Student: How does a binder grip a surface made largely of alanines, with little side chain to hold? That is the problem at this site on the TilS substrate binding domain protein from Mycobacterium.

Target: MREDTDLIDTIAARALTAAAAGSGLDTAALTALPGPVRRRVIRRWLLAGGATGLTDKQIRGVDALVTDWHGQGGVAVGSASRGQRLFAGRRDCVLSLRLEPVGKPI

Starting minibinder: GENKMSKKQKKKLKKLAKKLYKKYKKKFPKSIRDRTLSIFENAIDNAEDILDVLIFFYFFLGKYLGL

Structure prediction before any mutation:
Amino acid sequence: MREDTDLIDTIAARALTAAAAGSGLDTAALTALPGPVRRRVIRRWLLAGGATGLTDKQIRGVDALVTDWHGQGGVAVGSASRGQRLFAGRRDCVLSLRLEPVGKPI
Amino acid sequence: GENKMSKKQKKKLKKLAKKLYKKYKKKFPKSIRDRTLSIFENAIDNAEDILDVLIFFYFFLGKYLGL
């Protein structure tokens, strides 16, 4: 079990490098990955962008932007920065991550 | 170092990627066809070593060409 997890993590790290498109990820490159690898790449990308408190539901939500795209809105995830959240979305063929204020802006 | 790809090696790989793209262009889905070469080139440019490139092509060609 631990050796399988280490292998998937290693493959995911390399796949993340190849899928990088600026600060985002190319969805065609992600679609090519098996689900377990793809979701680990997404998790690594979110963590590198400052995400905290990631849940399986949030990971699956971001994964759906890749595998089940209908033009839907993105996924909000926690951020280490107080008063802010990260928002994982899709624009064309690229996943993006942006920092947004939490609460009711003027 | 010896494990990292040189600019010369990346240029050689891009030439091979371009030949592969031209040969199989019509077999790629229309949704990605026109940008597939740029995806190949980006993956090669992002790579630290040959293993990064091999893993990319293993999955990408397997998914989209059924190889």

Tutor: It can lay nonpolar groups against the alanines, hydrogen-bond to exposed backbone, and pair charges with the target's R14 and D26. The starting design does all three, mainly with its second and third helices. All structures and outcomes here are computed predictions for the interface, not measurements.

Student: What about the binder changes I39L/F60M? I39 rests against the target's D26, and F60 covers its A28, A29 and A32.

Tutor: Predicted affinity falls sharply, and no reliable pose emerges. Flexible methionine may cover the alanines less well than a ring, but either change could be responsible.

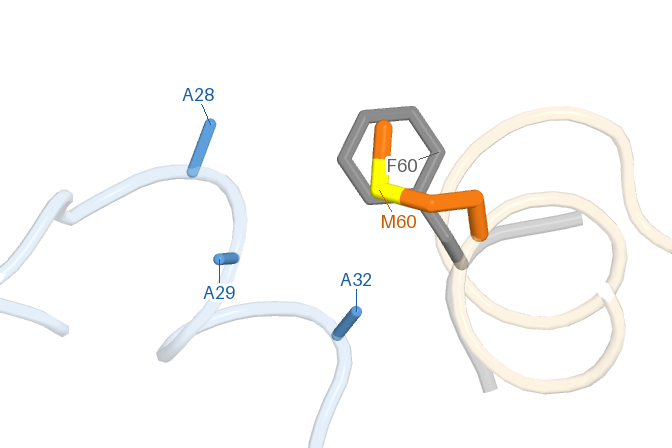
F60M overlaid on the earlier pose by target A28, A29 and A32, with the old side chain gray, the new orange and target residues blue. In every panel, a dashed line is a polar contact in that particular model; the text follows the consensus of the predictions, so the two can differ.

Student: And R35A/Y64W? R35 forms a salt bridge with target D26 and touches C93, while Y64 hydrogen-bonds to the backbone of target A28.

Tutor: This mutant is far inferior by the score and cannot be placed with confidence. Alanine cannot make the salt bridge and tryptophan lacks the hydroxyl, so two polar links are probably at stake.

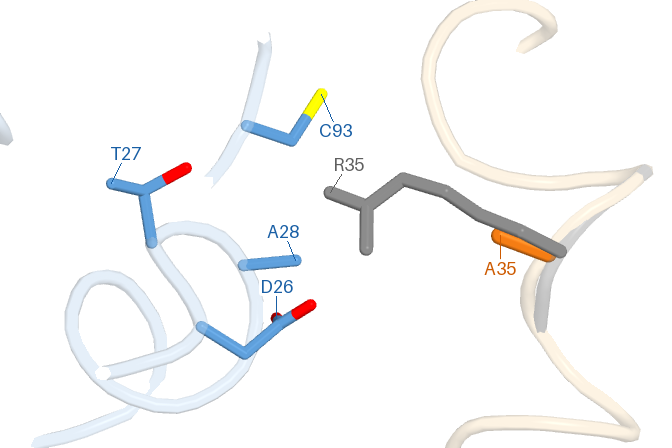
R35A overlaid on the earlier pose near target D26 and C93.

Student: What does L51Y do? That leucine, in helix 3, lies against the target's R14.

Tutor: It is predicted to impair binding severely. The binding arrangement becomes uncertain, leaving no contacts to explain why.

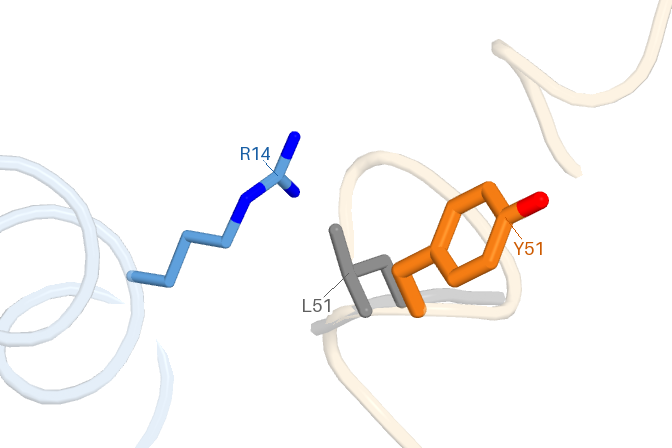
L51Y overlaid on the earlier pose beside target R14.

Student: How about R35N/F56Y, changing the partner of target D26 and the ring that sits on target A18?

Tutor: Predicted affinity drops steeply, with no dependable pose. Asparagine is short and neutral, and the added hydroxyl may be unwelcome among nonpolar groups. Their effects cannot be separated.

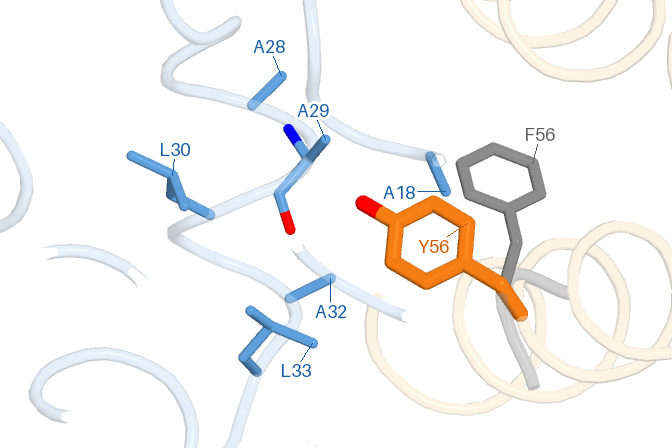
F56Y overlaid on the earlier pose near target A18, A29 and L33.

Student: What of L51Y/F60Y, at the contacts with target R14 and with A28, A29 and A32?

Tutor: It is superior by the score and becomes the running best. Y51 lies against R14, Y60 keeps only A29, and the binder's D52 stops packing on R14. Since L51Y alone fares badly, F60Y makes the difference in this background, though the contacts do not show how.

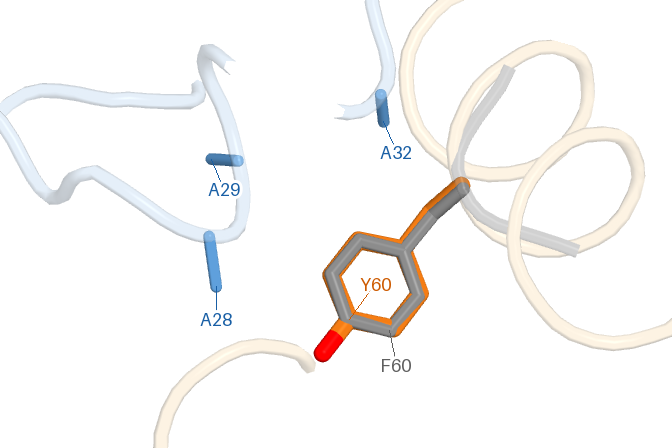
F60Y beside target A28, A29 and A32.

Student: With both tyrosines carried forward, what does F59P do? F59 now touches the target's I11, L33 and P34.

Tutor: The change is predicted to impair binding greatly, and no credible pose is found. Proline likely both gives up that hydrophobic coverage and distorts helix 3.

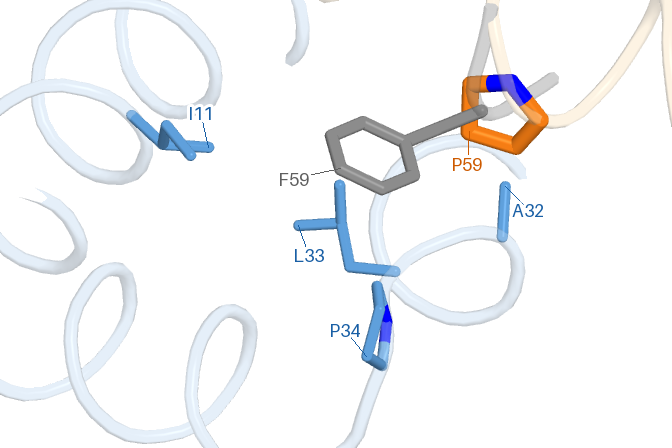
F59P overlaid on the earlier pose near target I11, L33 and P34.

Student: And F59T/Y60F, changing that same ring along with the tyrosine on target A29?

Tutor: By the score it is much inferior, with its placement unresolved. Threonine is probably too small to span the patch. Y60F also restores the Y51 and F60 combination that fared poorly before.

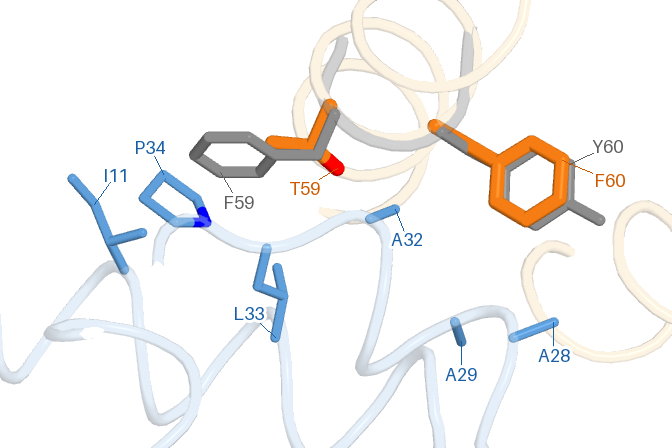
F59T/Y60F with target I11, A29, L33 and P34.

Student: What about I32V? The binder's I32 sits in a loop and only grazes target A28.

Tutor: Predicted affinity rises, so V32 joins the running best. Valine also just brushes A28, and that contact does not explain the gain. A subtle adjustment of the loop is one possibility.

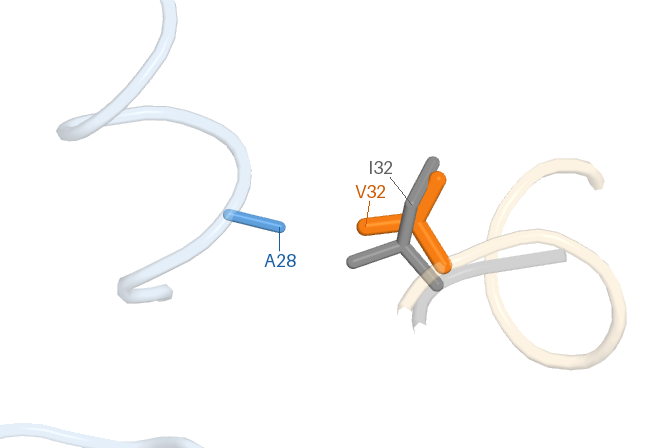
I32V near target A28.

Student: How does I39H/Y64L fare? I39 leans on target D26, and Y64 now both packs on target A28 and bonds to its backbone.

Tutor: It is predicted to impair binding heavily, and the model settles on no trustworthy pose. Leucine cannot donate that side-chain hydrogen bond, and histidine may fit poorly in isoleucine's place.

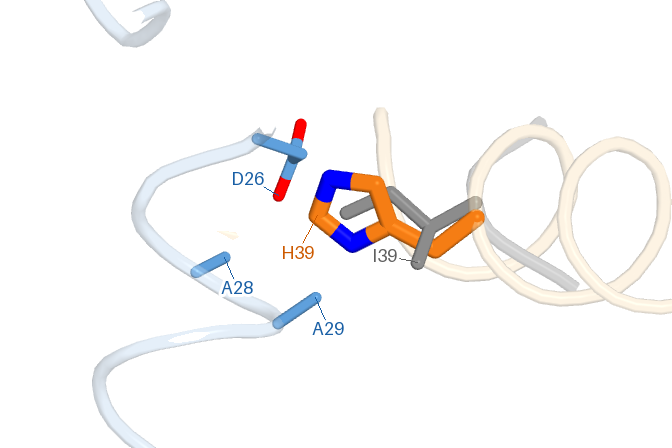
I39H overlaid on the earlier pose near target D26, A28 and A29.

Student: And I55V/Y64H? I55 rests on target R14, and Y64 has those two contacts with target A28.

Tutor: Predicted affinity falls a long way. V55 still meets R14, but H64 loses the hydrogen bond and only skims the target's A28 and A32. The binder's F59 also loses a contact with A32. Histidine seems too short to stand in for tyrosine, although valine may contribute to the loss.

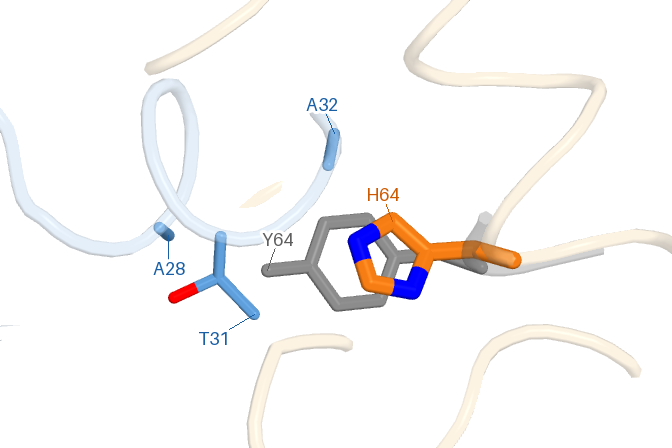
Y64H beside target A28, T31 and A32.

Student: What about V32W/N42F? V32 grazes target A28, while N42, in helix 2, hydrogen-bonds to the backbone of target A20.

Tutor: The pair is far inferior by the score and yields no firm pose. Phenylalanine's side chain cannot make that bond, and tryptophan may crowd the loop.

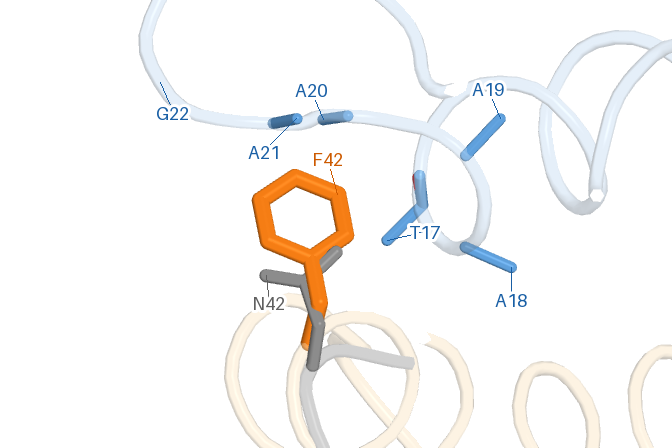
N42F overlaid on the earlier pose near target A20 and A21.

Student: Take I39V/D52S. I39 touches target D26, and D52 forms a salt bridge with target R14.

Tutor: Predicted affinity declines steeply, and the pose is in doubt. Serine removes a negative charge facing R14, a plausible cause, but valine also trims the packing surface.

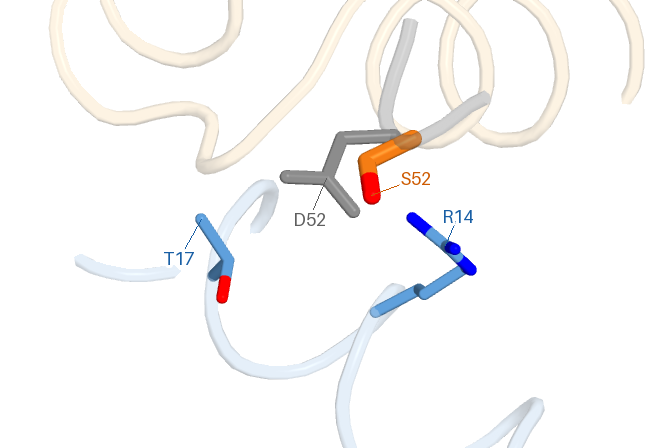
D52S overlaid on the earlier pose near target R14 and T17.

Student: And N42F/N46L? Both asparagines bond to the backbone of target A20, and N46 also packs on target T17 and bonds to its backbone.

Tutor: Together they are predicted to impair binding drastically, with no convincing pose. Covering backbone polar groups with hydrocarbon probably strips away their water without supplying a replacement partner.

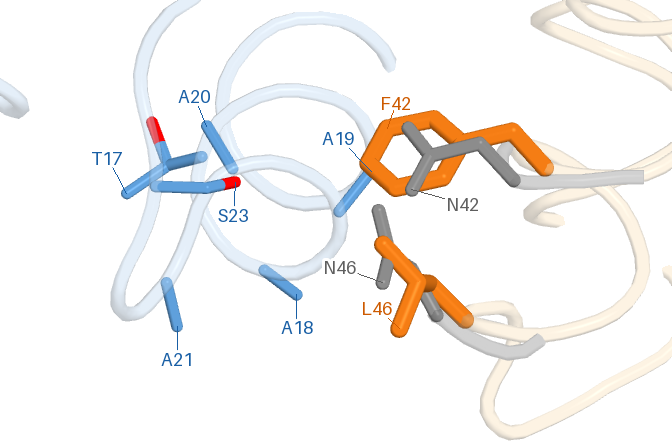
N42F/N46L with target T17, A20 and A21.

Student: What does A47S/Y60F do? A47, in a loop, has only a glancing contact with target T17, and Y60 lies on target A29.

Tutor: This mutant is greatly inferior by the score and has no reliable placement. Once more F60 accompanies Y51, which suggests that the hydroxyl at 60 matters here, though serine cannot be cleared.

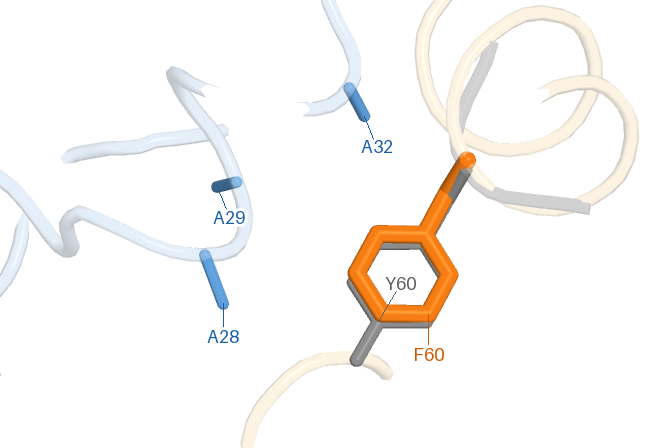
Y60F beside target A28, A29 and A32.

Student: How about I39N/I55F, replacing the isoleucines against target D26 and R14?

Tutor: There is a large fall in predicted affinity, and the pose is undetermined. Asparagine gives up nonpolar surface, and a rigid ring may be too bulky at 55. Either could account for it.

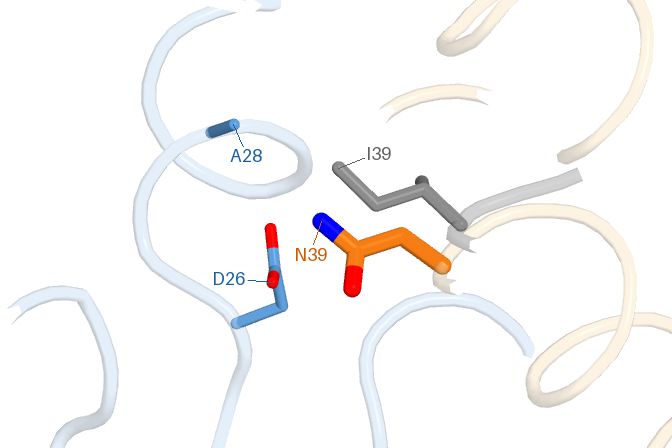
I39N overlaid on the earlier pose near target D26 and A28.

Student: And A43G/K63F? A43 meets target A18, and K63 lies against target A32.

Tutor: These are predicted to impair binding severely, leaving no dependable pose. Glycine removes a methyl contact and may loosen helix 2, while phenylalanine may not settle as a flexible lysine can.

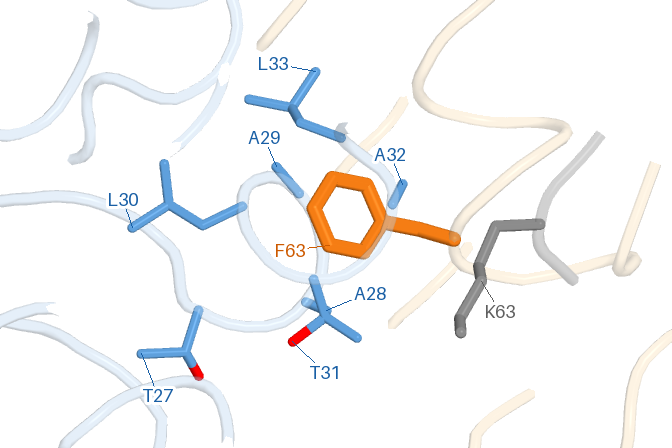
K63F overlaid on the earlier pose near target A28, T31 and A32.

Student: What about N42R/I55L, at the backbone bond to target A20 and the contact with target R14?

Tutor: The pair is predicted to improve binding and becomes the running best. R42 keeps the A20 bond, packs on target A21 and adds a salt bridge to D26. L55 touches target I11 as well as R14. Elsewhere, Y60 gains target A28 while Y51 leaves R14. Arginine's reach and charge, and leucine's different branching, could both help, and neither is tested alone.

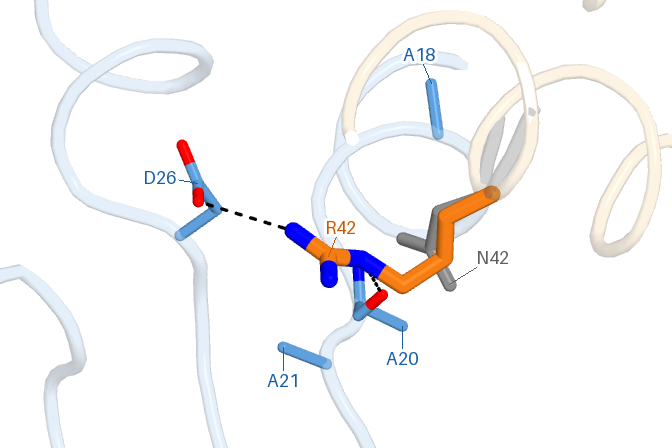
N42R with target A18, A20, A21 and D26.

Student: Which design comes out best overall?

Tutor: That one, carrying I32V/N42R/L51Y/I55L/F60Y. It is far superior to the start by the score, and its interface is predicted with confidence.

Final design: GENKMSKKQKKKLKKLAKKLYKKYKKKFPKSVRDRTLSIFERAIDNAEDIYDVLLFFYFYLGKYLGL

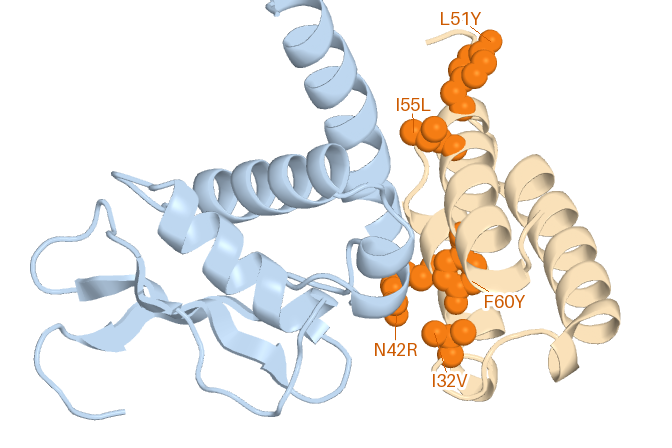
The final complex, with the target pale blue, the binder pale orange and side chains that differ from the start as orange spheres.

Student: So what does this target want from a binder?

Tutor: The predictions favor complementary charges on both flanks: binder R35 and R42 for the target's D26, and binder D49 and D52 for its R14. They also favor side chains that hydrogen-bond to target backbone, with R42 reaching A20, N46 reaching T17 and A20, and Y64 reaching A28.

The rest is close packing. Binder A43 and F56 cover target A18, I39 rests on D26, and L55 meets I11 and R14. The ring of F59 spans target I11, A32, L33 and P34, while Y60 and K63 cover A28, A29 and A32. Valine is preferred to isoleucine at binder position 32, for reasons that remain unclear.

The predictions disfavor proline at 59 and Y51 paired with F60. Mutants that remove a salt bridge, replace a backbone hydrogen-bond partner with hydrocarbon, shrink F59 or Y64, or alter I39 also fare poorly. Most of those carry two changes, so they are cautions about combinations more than verdicts on single residues.